# Fitting a nanobody to a DUF3846 domain-containing protein

The target, a DUF3846 domain-containing protein from Priestia aryabhattai, poses a problem of mixed chemistry. Its binding site combines hydrophobic side chains, a helical stretch rich in acidic residues, and a glycine-containing turn that offers mostly backbone. A partner has to cover the nonpolar surface while compensating any polar group that it shields from water.

All structures and binding effects here are predictions, as none of these binders was made or tested.

Target sequence: MLKVIIVEPNEMPYVREIGDGLYCMRKIVGGYIECVNLGIGLTLVCNEEGKLNGLPPNRIVGGDVIAGTFFLTKREANTGDFVDLSELEIEMLMNDFCEFVIGR

Starting nanobody: QVQLVESGGGLVQPGGSLRLSCAASGFTLSSFQMYWVRQAPGKGPEWLSHMNKSGSSTKYTDSVKGRFTISRDNAKNTLYLQMNSLKPDDTAVYYCVARGNIEVLIQYWGQGTQVTVSS

Computed backbone of the complex, before any changes:
């Protein structure tokens, strides 16, 4: 199980434990995954083709629109493996994403 | 022109204390989320502490909670990390980091200051 933050369009972020396999990740984002680096292993995982598949716009990150449900996680620096977010990392990411898009 | 400069690192014995400083220029600290990060030899970097823009909320990772205190002096545009009860496992390079709005994903980093905790 992997402790992550789920971010749905027009919704406040929330913590959830998910299966740590690629299948579970694909089910959450609704397709193949794309990873966006948020700094020091903090990682946004979204649908690779979310805009092409017409998923609803969710948040703007690094000047790019992220479409559809995405989740926030951490990748270990040496292995690239997905690992649990610490409590501090959860609070950091909650602060980053608690201000949702006004154009709900 | 944006710069963060850490200072105050050094060699200290286990149980000792240090205060790190992070002087900012080119921007106002209270306009950013401020963090301390460390990287020990052979390990991945670790987020240690956070202060929100207003300074009303401070948070810590479990390994330093109760021992480290983040603070800020807005008049000096300087962030601090008070480190008490230091352990050998605290040996690392310490960085301050300013994170802006996630929409533009701006992060400013200092060059780091070495802290060595050893007998």

Residues are numbered sequentially along each chain, without an antibody numbering scheme. Every mutation is in the nanobody, and each mutant is compared with its parent, the best design up to that point.

In the starting model, the nanobody's framework residues V37, P45, W47 and W109 gather around target I40. Y35 in CDR1 rests on target M92, and K59 in CDR2 lies against target E91. CDR3 spans from target D96 to the turn at G62 and G63.

## CDR3 and its neighbors along the glycine turn

The first mutant combines R99->K, I102->A, E103->S and Q107->E in CDR3, and its predicted binding is weaker. In the parent, R99 forms a salt bridge with target D96, I102 lies against target D96 and F97, and E103 touches target I60, while Q107 only grazes the surface. The mutant cannot be placed reliably. Alanine probably gives up nonpolar contact, but the four effects cannot be separated.

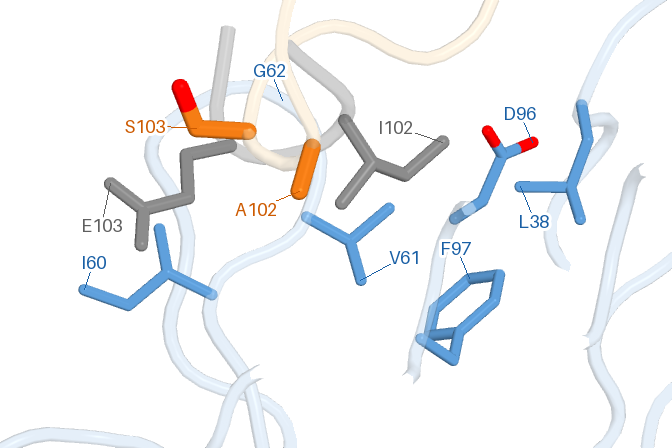
E103->S and I102->A near target I60, G62, D96 and F97, with old side chains in gray, new ones in orange and target residues in blue. Here and below, any dashes link polar atoms that lie close in one sampled model; some don't hold up in repeat predictions, and the text doesn't count them.

With I102->K, E103->K, V104->F and L105->K, predicted affinity decreases sharply. This segment of the parent follows the target's turn, and residues 102 and 103 make backbone hydrogen bonds to it. No dependable pose emerges for the mutant. Although the site is acidic, this part of it is largely uncharged, so three lysines may lose water without finding enough partners.

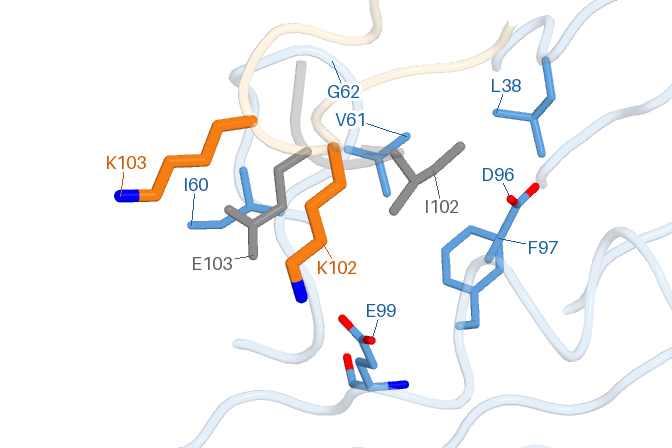
E103->K and I102->K, laid onto the parent's pose, near target I60, G62, D96 and F97.

The combination K53->R, N101->Y, E103->S and V104->T is favored by the calculation and becomes the parent. Neither K53 in CDR2 nor N101 in CDR3 has a steady partner, whereas R53 forms a salt bridge with target E99 and Y101 leans on target F100. S103 keeps the contact with target I60 and the backbone bonds to G62 and G63, so these do not require glutamate. T104 stays peripheral, and the nanobody's L105 gains contact with target V61. The new interactions plausibly explain the gain, though no single mutation can be credited.

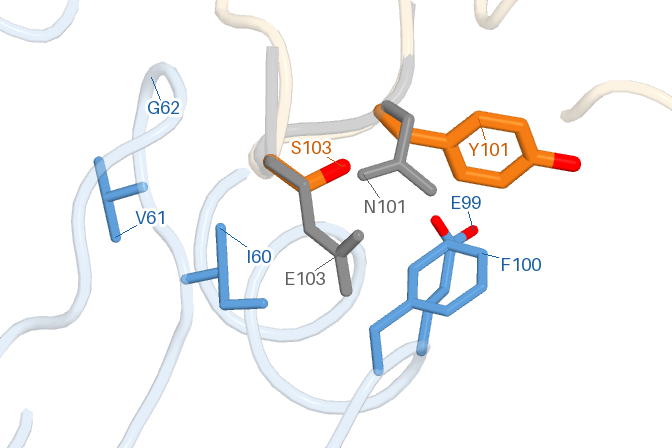
E103->S and N101->Y with target I60, G62, E99 and F100.

Introducing K59->L, Y101->F, I102->F and Q107->M makes predicted binding much weaker. The parent's K59 meets target E91, its Y101 meets F100, and its I102 fits against V61, D96 and F97; Q107 is marginal. All the replacements are hydrophobic, yet the model finds no convincing arrangement. Shape may matter more here than added nonpolar surface.

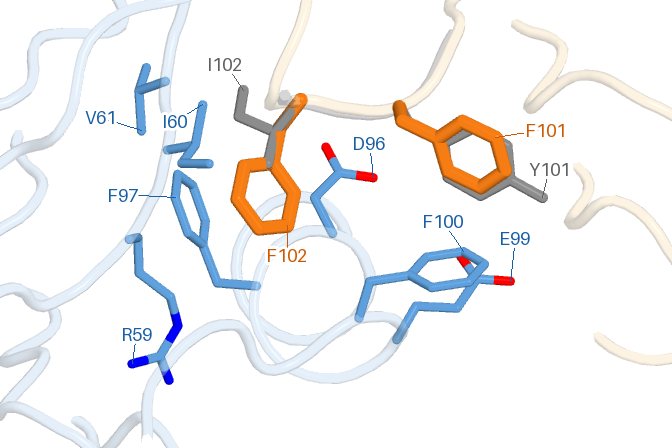
I102->F and Y101->F with target V61, D96, F97 and F100.

On its own, I102->Y is strongly disfavored by the calculation. Isoleucine nestles against target V61, D96 and F97 while its backbone bonds to target G62. With tyrosine, the pose becomes uncertain. A likely reading is that a large, rigid ring fits this space poorly and disturbs the adjoining backbone pairing.

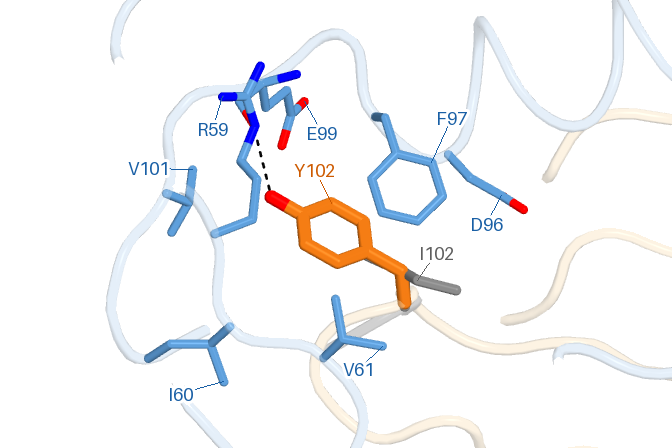
I102->Y among target I60, V61, D96 and F97.

For R53->P, Y101->S, S103->P and L105->F together, predicted affinity falls steeply. The mutations remove the side chains that meet target E99 and F100 and alter two residues lying along target I60, V61 and G62. The new contacts cannot be read with confidence. Lost side-chain interactions and proline's restricted backbone could both contribute.

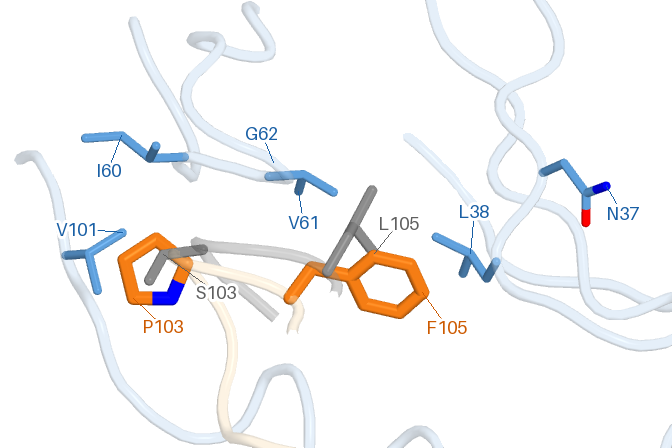
S103->P and L105->F beside target L38, I60, V61 and G62.

S103->P alone also gives much weaker predicted binding. In the model, proline still touches target I60, and backbone bonding to G62 and G63 persists, although proline has no amide hydrogen to donate. The losses appear elsewhere: R53 no longer pairs with target E99, and Y101 leaves target F100. Constraining the loop at one point may displace residues some distance away.

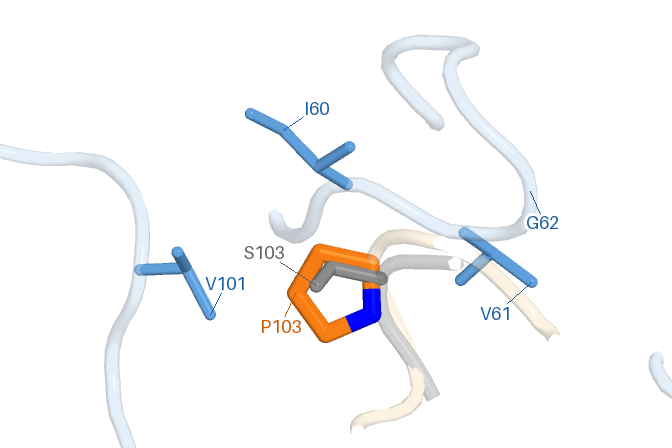
S103->P beside target I60, V61 and G62.

The single mutation R99->Q greatly decreases predicted affinity. This CDR3 arginine ties together several parts of the target, hydrogen bonding to the backbone of L38, lying on M92 and pairing with D96. The glutamine mutant has no well-defined pose. Being shorter and neutral, glutamine presumably cannot fill all these roles.

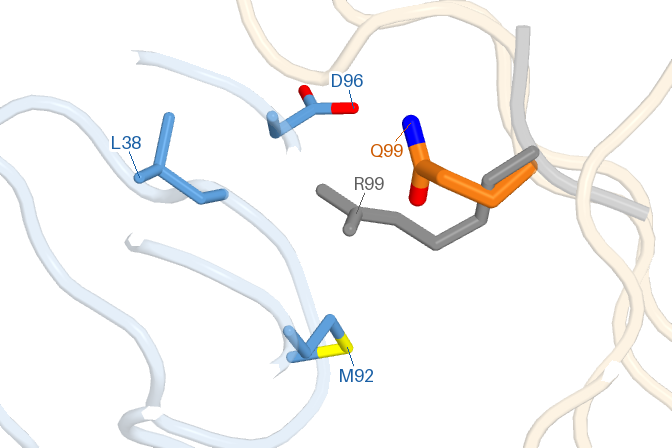
R99->Q with target L38, M92 and D96.

A mutant carrying Q33->K, I102->L, S103->R and L105->I is heavily disfavored by the calculation. In the parent, Q33 of CDR1 only brushes target N95, D96 and E99, while the other three residues line the turn. The mutant's placement is unreliable, leaving the cause open. Exchanging leucine and isoleucine moves a branch point and could spoil a close fit, but the two added charges may equally be responsible.

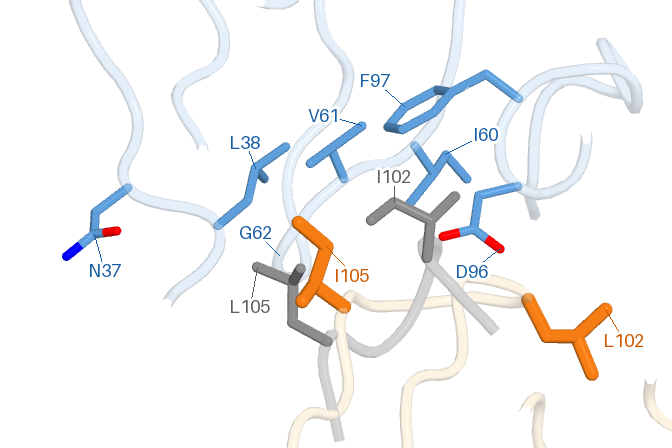
L105->I and I102->L with target V61, G62, D96 and F97.

## The face that meets the acidic helix

K59->R in CDR2 leaves predicted binding about the same. Arginine keeps lysine's contact with target E91 and adds a salt bridge to it. The attraction may be offset by the cost of taking both charges partly out of water. The parent retains lysine.

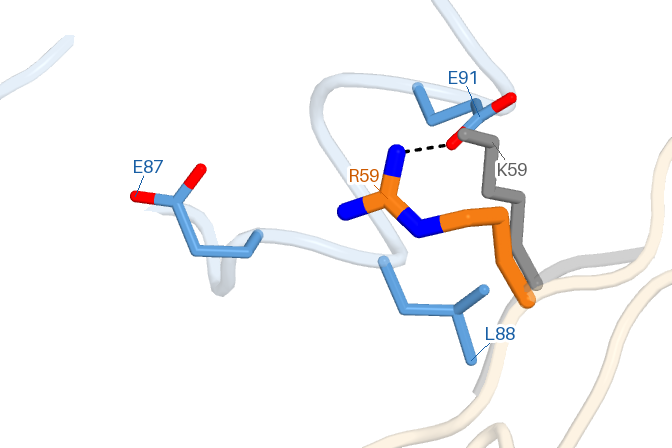
K59->R near target E87, L88 and E91.

With Y35->R in CDR1, predicted affinity increases, and the mutation is carried forward. Tyrosine simply rests on target M92. Arginine preserves that contact, hydrogen bonds to the M92 backbone and forms a salt bridge with target D96. Nearby, the nanobody's Q33 and H50 settle against target N95, and H50 also meets M92, although W47 loses touch with target E89. Arginine seems to suit this spot because its stem can cover methionine while its tip reaches the neighboring oxygen atoms.

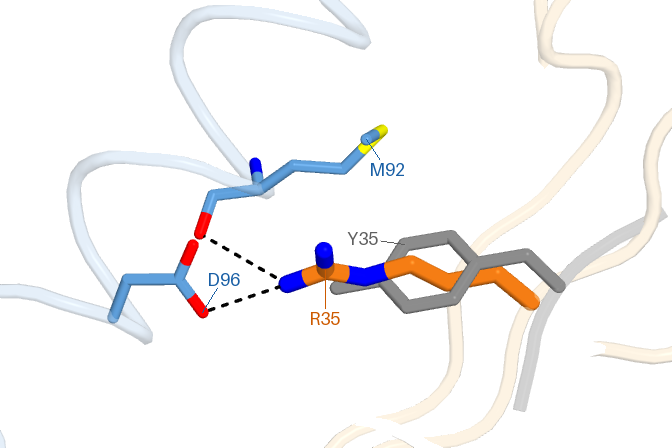
Y35->R with target M92 and D96.

Predicted binding is far weaker after R35->N, H50->P, R99->D and I102->E. Both arginines that pair with target D96 are gone, as is the histidine against target M92 and N95, and no trustworthy pose remains. New carboxylates at 99 and 102 would probably repel target D96, and proline may distort the nanobody strand at position 50.

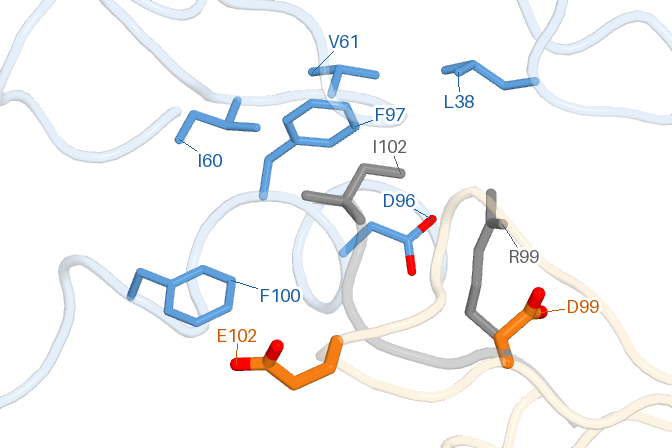
I102->E and R99->D, laid onto the parent's pose, near target L38, V61, D96 and F97.

The set R35->K, R99->G, S103->L and L105->T is disfavored by the calculation. K35 still touches target M92 but makes no salt bridge to D96, and nanobody residues 99, 103 and 105 lose their steady contacts. The whole nanobody shifts, taking V37, P45 and W47 off target I40. Its K65 now pairs with target E87 and its Y101 finds target L42 and M92, but these gains apparently do not repay the losses.

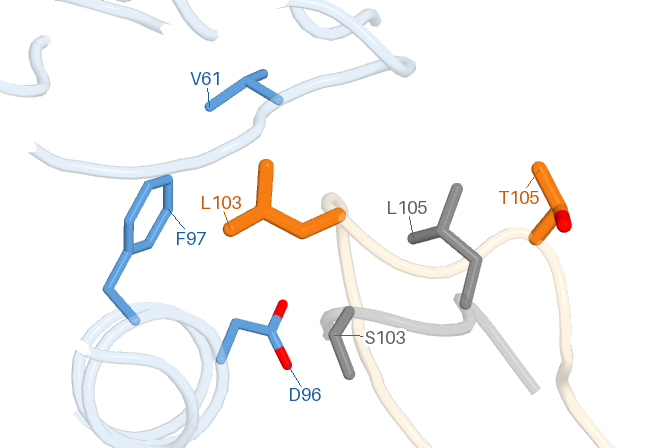
S103->L and L105->T, with the parent laid onto the mutant's pose, near target V61, D96 and F97.

Made singly, R35->K causes a large decrease in predicted affinity. The parent's arginine engages both the backbone of target M92 and the side chain of D96, whereas the lysine mutant cannot be positioned with confidence. Positive charge alone is evidently insufficient. Since tyrosine also supports a defined pose, a broad, flat group may matter here, with arginine adding hydrogen bonds. The contacts do not explain why this mutation fares worse alone than in the preceding combination.

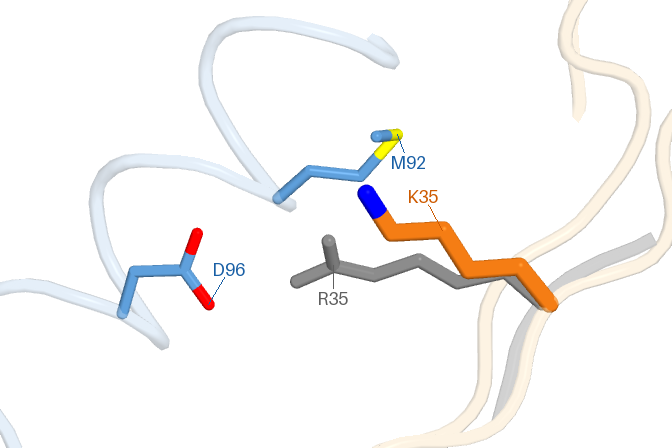
R35->K, laid onto the parent's pose, with target M92 and D96.

K59->R, now in the parent containing R35, has no appreciable effect on predicted affinity. Here lysine lies across target E87, L88 and E91, while arginine concentrates on E91 and forms a salt bridge. Trading broader contact for an ion pair appears to come out even, and lysine stays.

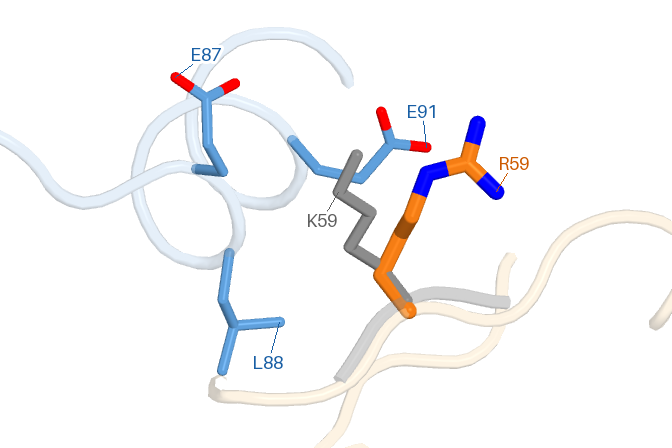
K59->R beside target E87, L88 and E91.

The calculation is essentially indifferent to S57->N in CDR2. Serine hydrogen bonds to target E91, which asparagine hardly reaches. Together with the results at nanobody position 59, this suggests that polar bonds to target E91 contribute little, perhaps because water serves it about as well. Serine is kept.

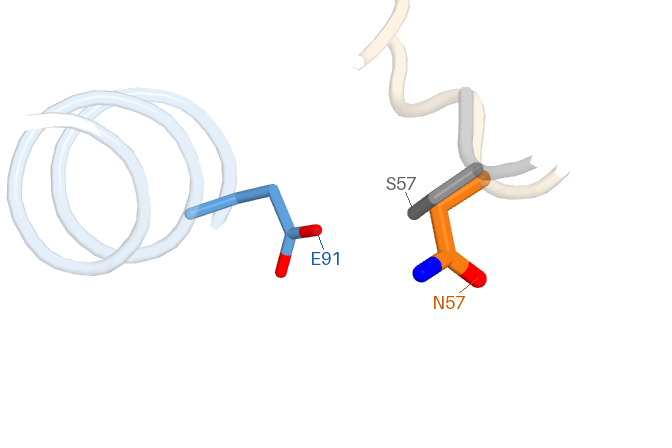
S57->N beside target E91.

Q33->N in CDR1 makes predicted binding stronger and is adopted. Glutamine lies against target N95 and hydrogen bonds to target D96. Asparagine, one methylene shorter, keeps the hydrogen bond and gives up the N95 contact. The contacts alone do not account for the gain, though a shorter side chain may make the same bond with less crowding or less loss of flexibility.

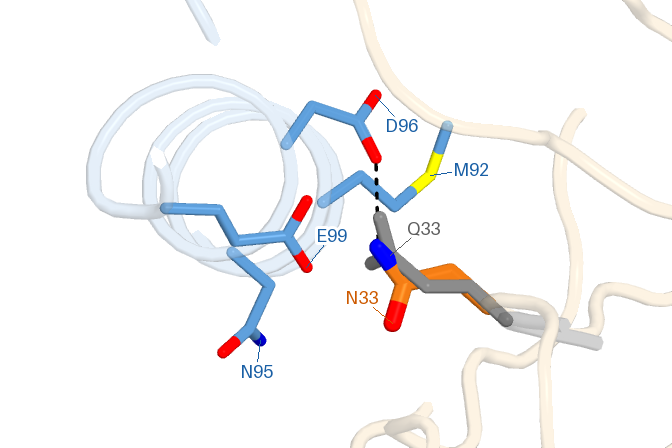
Q33->N with target M92, N95, D96 and E99.

## The whole interface

The best design carries Q33->N, Y35->R, K53->R, N101->Y, E103->S and V104->T. Its predicted binding is much stronger than that of the starting nanobody, and its interface is modelled with confidence.

Final nanobody: QVQLVESGGGLVQPGGSLRLSCAASGFTLSSFNMRWVRQAPGKGPEWLSHMNRSGSSTKYTDSVKGRFTISRDNAKNTLYLQMNSLKPDDTAVYYCVARGYISTLIQYWGQGTQVTVSS

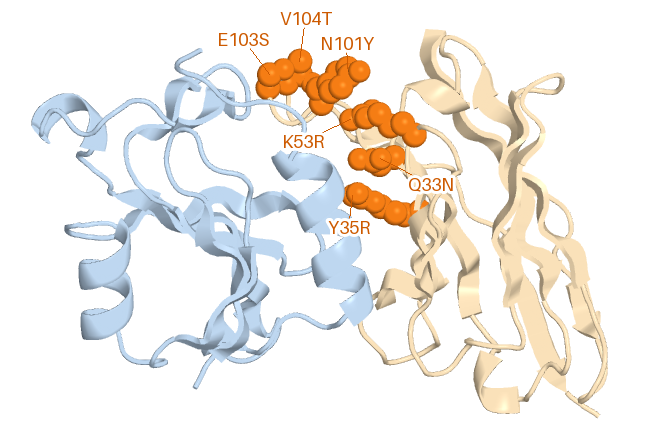
The final complex, with the target in pale blue, the nanobody in pale orange and side chains that differ from the start as orange spheres.

The predictions favor a binder that surrounds target D96 with well-placed hydrogen bond donors: arginines at 35 and 99, and a short amide at 33. Single mutations support each of these choices. Beside them, the nanobody's V37, P45, W47 and W109 provide a hydrophobic cover for target I40, although these positions are never varied.

Along the target's glycine turn, the favored CDR3 pairs backbone to backbone, with isoleucine at 102, serine at 103 and leucine at 105. Arginine at 53 and tyrosine at 101, which both meet target E99 in the final model, are favored as part of a group of mutations. Positions 57 and 59, facing target E91, accept the conservative changes tried with little predicted effect.

The calculations argue against lysine at 35, glutamine at 99, tyrosine at 102 and proline at 103. Less directly, they also discourage other replacements of I102 and clusters of positive charge along the turn. Acidic as this site is, it appears to reward a positive charge only when the side chain's shape and position fit as well.